# Varying a nanobody against a DUF2493 domain-containing protein

The target is a DUF2493 domain-containing protein from Actinomycetes: MTTPRVLVTGSRTWTDTTVIRDALAKIWQWRPDTVLVTGACPRGADRLAEECWTHWGGQIEQWLADWDRHGRAAGFRRNEHMVAAGADYCLAFIHDNSRGATHCAQAAQRAGIHTVIHRNCHSSTTKD

The starting nanobody, numbered sequentially along its chain: EVQLVESGGGLVQAGGSLRLSCVASGITISNLILAWYRQPPGNERDWVATINGERTFYADSVKGRFTVSRDNAKNTLYLQMNSLEPEDTATYYCWDIKNDIWGQGTLVTVSS

The two are predicted to dock like this:
């Protein structure tokens, strides 16, 4: 069986590291050689997932948005390109109604990619 | 200069087969993530298939009928299309996803 690809998408405002780690642990137990594919967002779900996967020694494939070329549409175009590159699974971590994460998860579903959506609502606000 | 040039399109009867080619120049295809898209007359481009390393991915509408492959020695991407249906009529494009480079397209017409 060839190397699996797991697409991660999620809100820039996602902070629940435990949900991400638990989801990734299932992928790691199945196939630790999986390439984790992210949108390279410097915060939120992408950052947390990359930190976890890298800590375990996993491989990351990043897809950067071209803001200079596409302006406000850059994130959506990057999502379309990332999904078009193919994946076995998509893990989505959506806080409230994040437009970017929702768009990417929907694109994955239209492409026939098995997509697992984790949601975090306003009433789940993190407290210290 | 990087170019992708499709060929192999034409008129074919329903149930028939065609093989499309996409020849790359100015870049080596072995490490590229390459896709086939198609644009039916009067419609938007639809994803058909992707080849990424040794992995291949297909739209549900073409699974079992179409096969994407590449020949690194010829620097060429292929789409083998079998059991063609009139609904497969479209202009077919190859796409280098990472570099965002499209070919010019090759027309496939499937007659009933």
């Amino acid at each position: 069986m060839t190397t699996p690809r797991v697409l991660v998408t999620g809100s820039r405002t996602w902070t629940d590291t435990t949900v991400i780690r638990d989801a990734l642990a299932k992928i790691w137990q199945w196939r630790p050689d999986t390439v984790l594919v992210t949108g390279a967002c410097p915060r939120g779900a992408d950052r947390l997932a990359e930190e976890c996967w890298t800590h375990w020694g996993g491989q990351i494939e990043q897809w950067l948005a071209d803001w200079d070329r596409h302006g406000r549409a850059a994130g959506f175009r990057r999502n379309e390109h990332m999904v078009a590159a193919g994946a076995d699974y998509c893990l989505a971590f959506i806080h409230d109604n994040s437009r970017g994460a929702t768009h990417c998860a929907q694109a994955a579903q239209r492409a026939g990619i098995h997509t697992v959506i984790h949601r975090n609502c306003h009433s789940s606000t993190t407290k210290d | 200069e990087v170019q992708l040039v499709e060929s192999g399109g034409g008129l074919v009867q329903a149930g028939g087969s065609l093989r499309l080619s996409c020849v790359a120049s100015g870049i080596t295809i072995s490490n590229l993530i390459l896709a086939w898209y198609r644009q039916p007359p009067g419609n938007e481009r639809d994803w058909v298939a992707t080849i990424n390393g040794e992995r291949t991915f297909y739209a549900d509408s073409v699974k079992g009928r179409f096969t994407v492959s590449r020949d690194n020695a010829k620097n060429t991407l292929y789409l083998q299309m079998n059991s063609l249906e009139p609904e497969d009529t479209a202009t077919y494009y190859c796409w280098d996803i990472k570099n965002d480079i499209w070919g010019q397209g090759t027309l496939v017409t499937v007659s009933s």

All structures and binding effects here are a model's predictions, not measurements.

## Design 1: Ile33Leu + Phe57Tyr

As long as Ile33Leu + Phe57Tyr is included, the binder is predicted to fall far short of the running best, initially the starting nanobody. Ile33 in CDR1 rests against target Trp63 and Ala85, and Phe57 in CDR2 against target Gly86 and Ala87. The variant has no reliable binding geometry, and either substitution could be responsible.

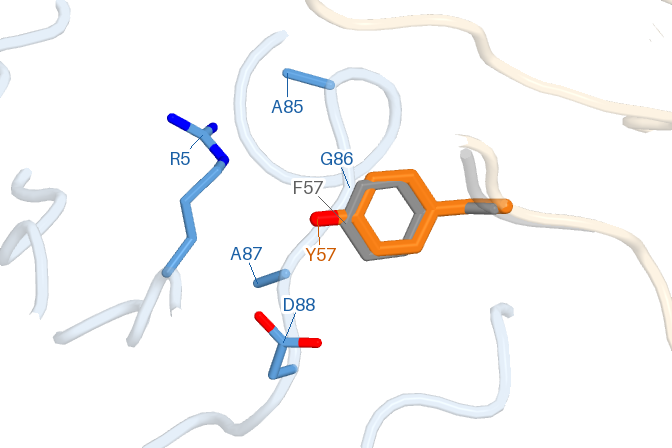
Phe57Tyr near target Gly86 and Ala87, with the old side chain gray, the new one orange and target residues blue. These views use one predicted model apiece and draw its polar contacts as dashes; the text follows the consensus of the predictions, so the two can differ.

## Design 2: Asn52Lys

With Asn52Lys, predicted affinity falls. Asn52 in CDR2 hydrogen-bonds to the backbone of target Ala85. The variant's placement is uncertain, but lysine may be too long to reproduce that bond.

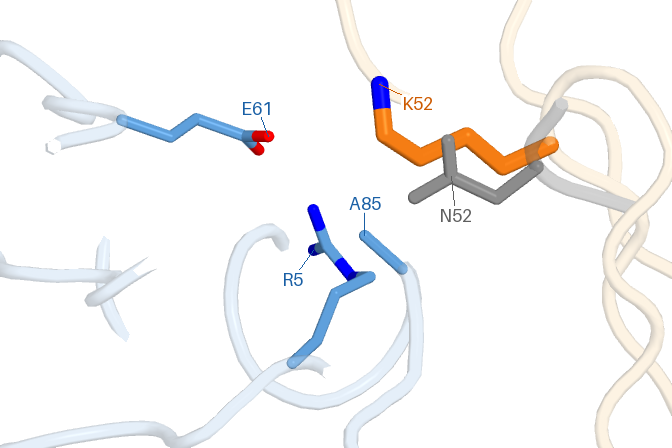
Asn52Lys near target Arg5, Glu61 and Ala85.

## Design 3: Ile33Ala + Asp100Asn

The Ile33Ala + Asp100Asn mutant is expected to bind far less avidly than the running best. Alanine offers less surface to target Trp63, while asparagine lacks the charge behind the salt bridge from CDR3's Asp100 to target Arg77. Either loss could matter, and the model cannot settle on a complex.

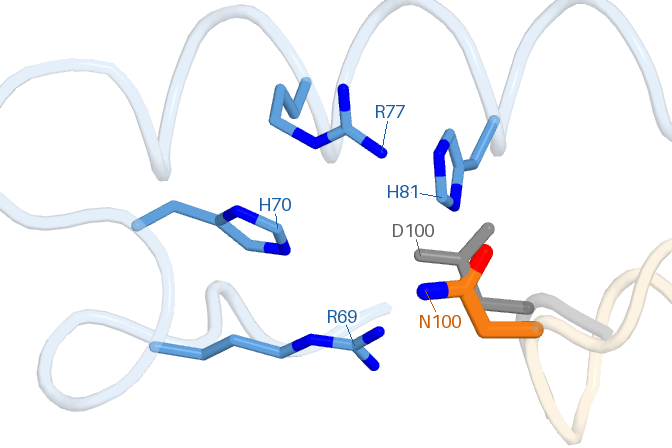
Asp100Asn, laid onto the earlier design's pose, near target Arg77 and His81.

## Design 4: Phe57Pro

Taken on its own, Phe57Pro appears to strongly disfavor binding in the model, which finds no dependable fit. Proline removes the flat ring covering target Gly86 and Ala87, and may also distort the binder's backbone.

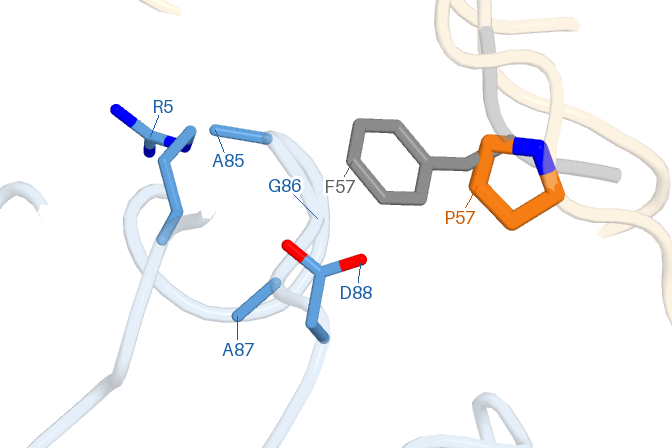
Phe57Pro near target Gly86 and Ala87.

## Design 5: Asn52Arg + Phe57Tyr

Carrying Asn52Arg + Phe57Tyr, the binder is predicted to underperform the running best badly. Its position is unresolved. Arginine, like lysine, may overshoot the target's Ala85 backbone, but its effect cannot be separated from that of tyrosine's added hydroxyl.

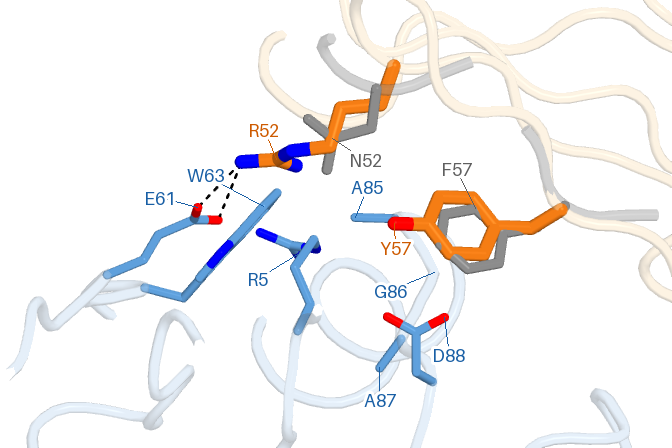
Asn52Arg + Phe57Tyr near target Ala85, Gly86 and Ala87.

## Design 6: Lys98Leu

With Lys98Leu, computed affinity drops sharply, and no convincing complex emerges. Lys98 in CDR3 lies against target Trp63. Lysine's flexible chain and positive charge can both suit an aromatic ring, and branched, neutral leucine may be a poor stand-in.

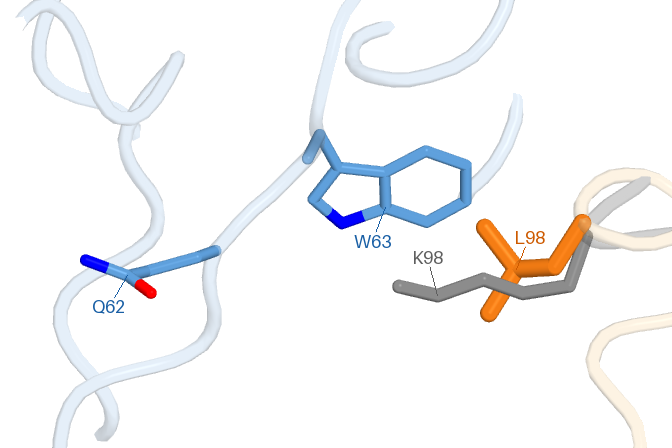
Lys98Leu, laid onto the earlier design's pose, near target Gln62 and Trp63.

## Design 7: Arg55Ala

The Arg55Ala mutant is expected to bind less avidly than the running best. Arg55 in CDR2 leans on target Thr2, hydrogen-bonds to the target's Thr3 backbone and forms a salt bridge with target Asp88. Alanine lacks the reach and charge for this, which may explain its uncertain docking.

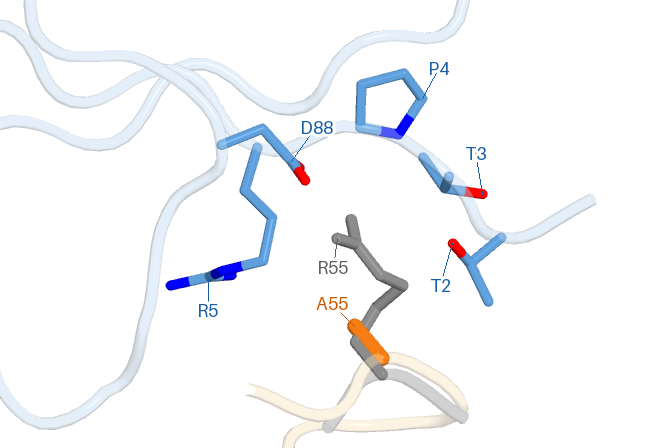
Arg55Ala near target Thr2, Thr3 and Asp88.

## Design 8: Arg55Tyr

By itself, Arg55Tyr is predicted to hurt binding severely, leaving no trustworthy pose. Tyrosine is large and can donate a hydrogen bond, but has no positive charge for target Asp88. Bulk alone seems insufficient here.

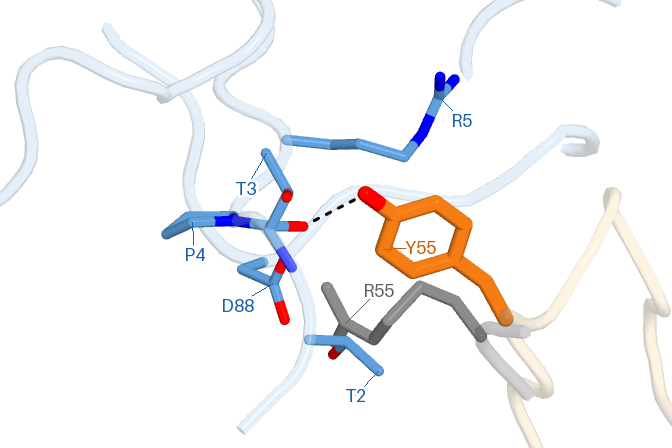
Arg55Tyr near target Thr2, Thr3 and Asp88.

## Design 9: Arg55Lys + Phe57Leu

With Arg55Lys + Phe57Leu included, the binder is expected to trail the running best by a wide margin. Lysine keeps the charge but lacks arginine's forked hydrogen-bonding group, and leucine stays hydrophobic but loses the ring. The model cannot place this variant reliably, and the blame cannot be divided.

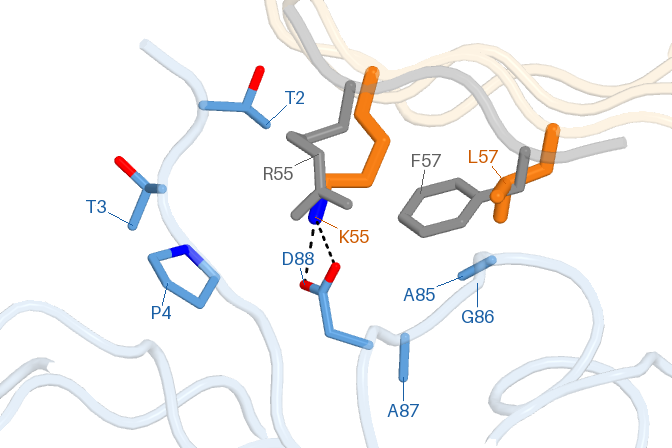
Arg55Lys + Phe57Leu near target Thr3, Gly86, Ala87 and Asp88.

## Design 10: Asn31Ser + Glu54Leu

With Asn31Ser + Glu54Leu, predicted affinity rises. Neither position 31 in CDR1 nor position 54 in CDR2 touches the target consistently, before or after, so contacts do not explain the gain. Both substitutions are carried forward in the new running best, their separate contributions unknown.

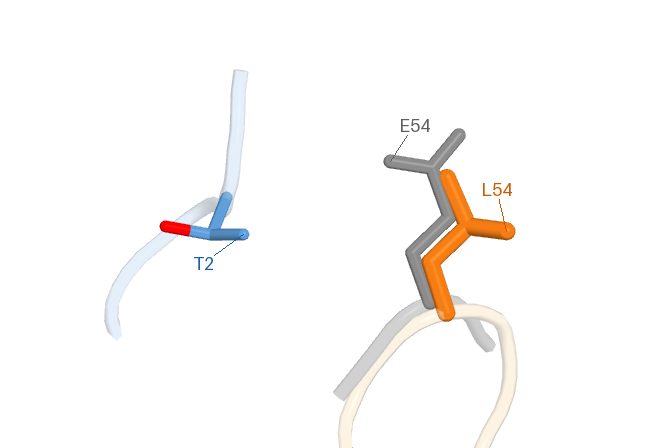
Glu54Leu with target Thr2.

## Design 11: Phe57Ile

The Phe57Ile mutant is expected to bind much less avidly than the running best, and its orientation is unclear. Hydrophobicity alone seems inadequate over target Gly86 and Ala87. Glycine leaves the backbone exposed, which probably suits a flat ring better than a branched chain.

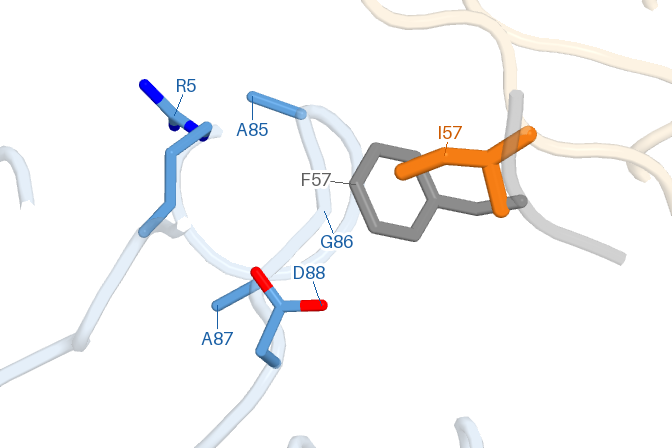
Phe57Ile near target Gly86 and Ala87.

## Design 12: Ile33Val + Thr50Lys

Taken together, Ile33Val + Thr50Lys appears to strongly disfavor modelled binding. Thr50 in CDR2 hydrogen-bonds to the target's Ala84 backbone and nestles against target Ala85. Lysine could crowd that spot, or valine could loosen the contact with target Trp63, but no credible pose distinguishes these possibilities.

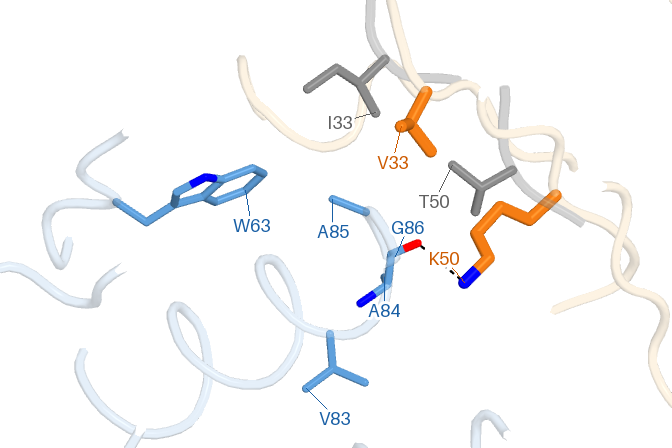
Ile33Val + Thr50Lys near target Trp63, Ala84 and Ala85.

## Design 13: Ile33Leu

As long as Ile33Leu is present, the binder is predicted to lag far behind the running best. Leucine still meets target Trp63 and Ala85, so the contacts do not explain the drop. Isoleucine's exact shape may matter, and this substitution could have contributed to the result of design 1.

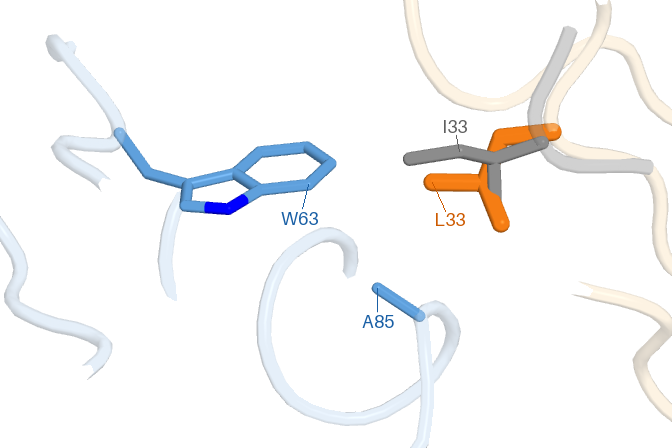
Ile33Leu with target Trp63 and Ala85.

## Design 14: Trp95Leu

With Trp95Leu, computed affinity rises. Trp95 in CDR3 presses against target His81, which leucine only grazes, and binder Ile97 loses a backbone hydrogen bond to that histidine. In exchange, binder Thr50 settles against target Ala84, binder Asn99 gains a backbone hydrogen bond to target Arg69, and binder Asp100 hydrogen-bonds to target His70. The smaller side chain may let CDR3 seat differently. This design becomes the running best.

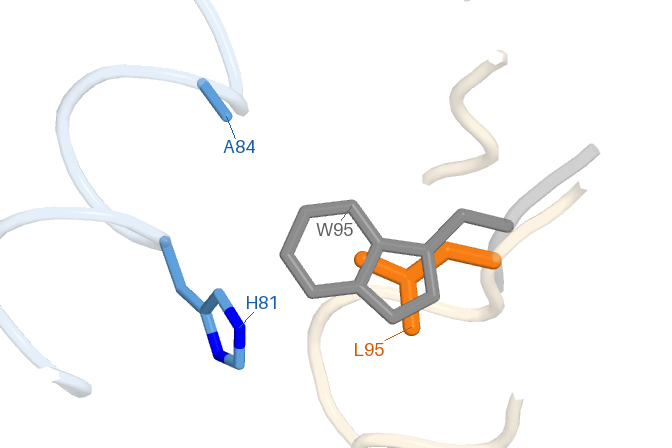
Trp95Leu near target His81 and Ala84.

## Design 15: Asp100Glu

The Asp100Glu mutant is expected to bind more avidly than the running best. Glutamate keeps aspartate's interactions with the target: the Arg77 salt bridge, the hydrogen bonds to Arg69 and His70, and the contact with His81. It also lies against Arg69 and His70, so its extra methylene probably improves the fit while preserving the charge. The substitution is carried forward.

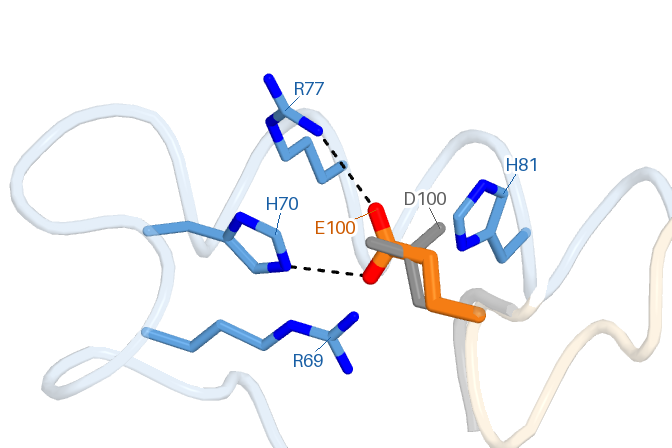
Asp100Glu with target Arg69, His70, Arg77 and His81.

## Design 16: Arg55Leu + Ile97Met

As a pair, Arg55Leu + Ile97Met is predicted to weaken binding greatly, with no well-defined complex. Leucine cannot form the salt bridge to target Asp88. Ile97 in CDR3 fits against target Trp63, His81 and Ala84, and methionine may fit differently, though its own effect is unknown.

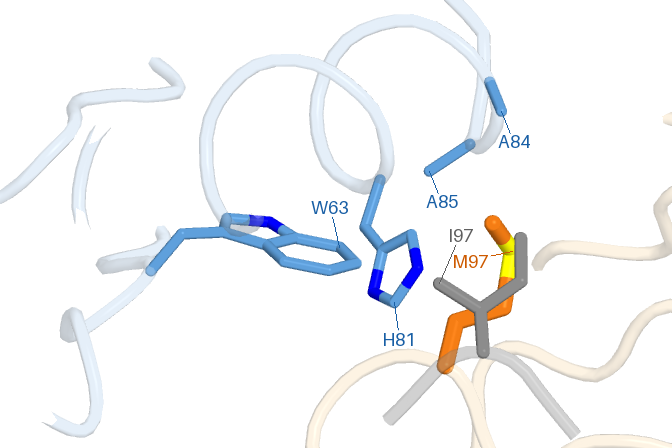
Ile97Met near target Trp63, His81 and Ala84.

## Design 17: Ile97Arg

Bearing Ile97Arg, the binder is expected to fall well below the running best. Its placement is unreliable, but a long, charged side chain probably sits badly on the largely nonpolar surface that target Trp63, His81 and Ala84 offer to isoleucine.

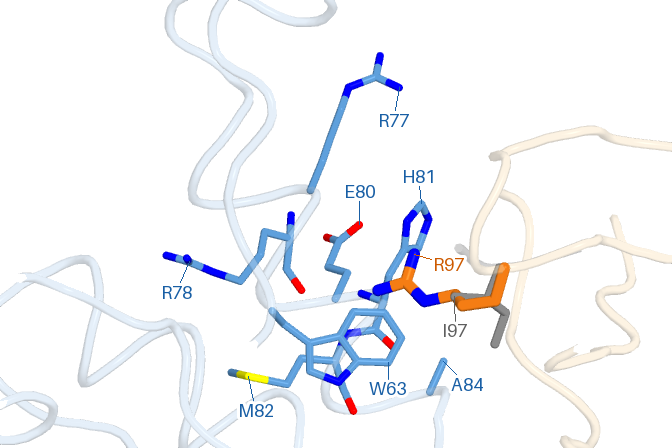
Ile97Arg, laid onto the earlier design's pose, near target Trp63, His81 and Ala84.

## Design 18: Phe57Asn

With Phe57Asn, predicted affinity falls steeply. Where the ring covered target Gly86 and Ala87, asparagine only brushes target Ala84, Ala85 and Gly86. Binder Trp47 and Thr50 lose contact with target Ala111 and Ala85, respectively. Binder Arg55 trades target Thr2 for Gly86 and approaches the like-charged target Arg5. The ring therefore seems to help position its neighbors.

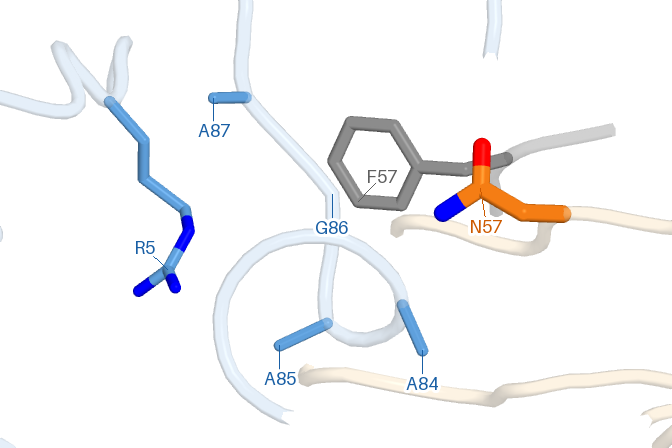
Phe57Asn near target Ala84, Ala85, Gly86 and Ala87.

## Design 19: Arg55Gly

The Arg55Gly mutant is expected to bind far less avidly than the running best, and the model leaves its pose in doubt. Glycine has no side chain to engage target Thr2, Thr3 or Asp88, and may also loosen CDR2.

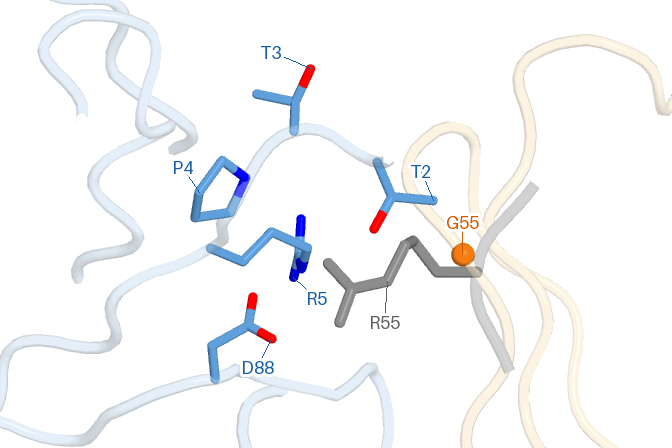
Arg55Gly near target Thr2, Thr3 and Asp88.

## The final design

The best overall is design 15, carrying Asn31Ser + Glu54Leu + Trp95Leu + Asp100Glu. It is predicted to bind far better than the starting nanobody, with a confidently modelled interface.

Its sequence: EVQLVESGGGLVQAGGSLRLSCVASGITISSLILAWYRQPPGNERDWVATINGLRTFYADSVKGRFTVSRDNAKNTLYLQMNSLEPEDTATYYCLDIKNEIWGQGTLVTVSS

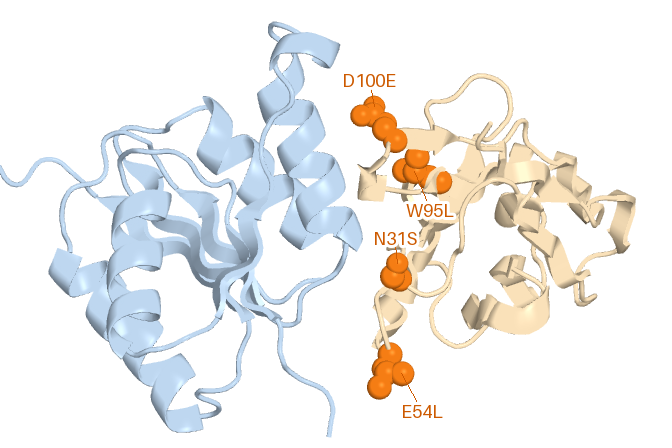
The final complex, with the target pale blue, the binder pale orange and side chains that differ from the start as orange spheres.

## What this target wants from a binder

Around the target's Ala84 to Asp88 stretch, the predictions favor the original CDR2 contacts: short, polar Thr50 and Asn52 for backbone hydrogen bonds, Phe57 as a flat cover, and Arg55 to link target Thr3 and Asp88. Framework Trp47 adds contact with target Ala84 and Ala111, though it is never varied.

Around target Trp63, they favor isoleucine at binder positions 33 and 97 and lysine at 98. Near target His81, they prefer leucine to tryptophan at binder position 95, and glutamate to aspartate at 100, where it engages target Arg69, His70 and Arg77 beside the backbone hydrogen bond from binder Asn99. Binder Ser31 and Leu54 are favored as a pair, for reasons unknown.

The predictions argue against long, positive side chains at binder positions 52 and 97, against giving up Arg55 or Phe57, and against assuming that a swap as mild as Ile33Leu is harmless. The cases against Lys50, Lys55, Tyr57, Met97 and Asn100 are less certain, since each appears only alongside another substitution.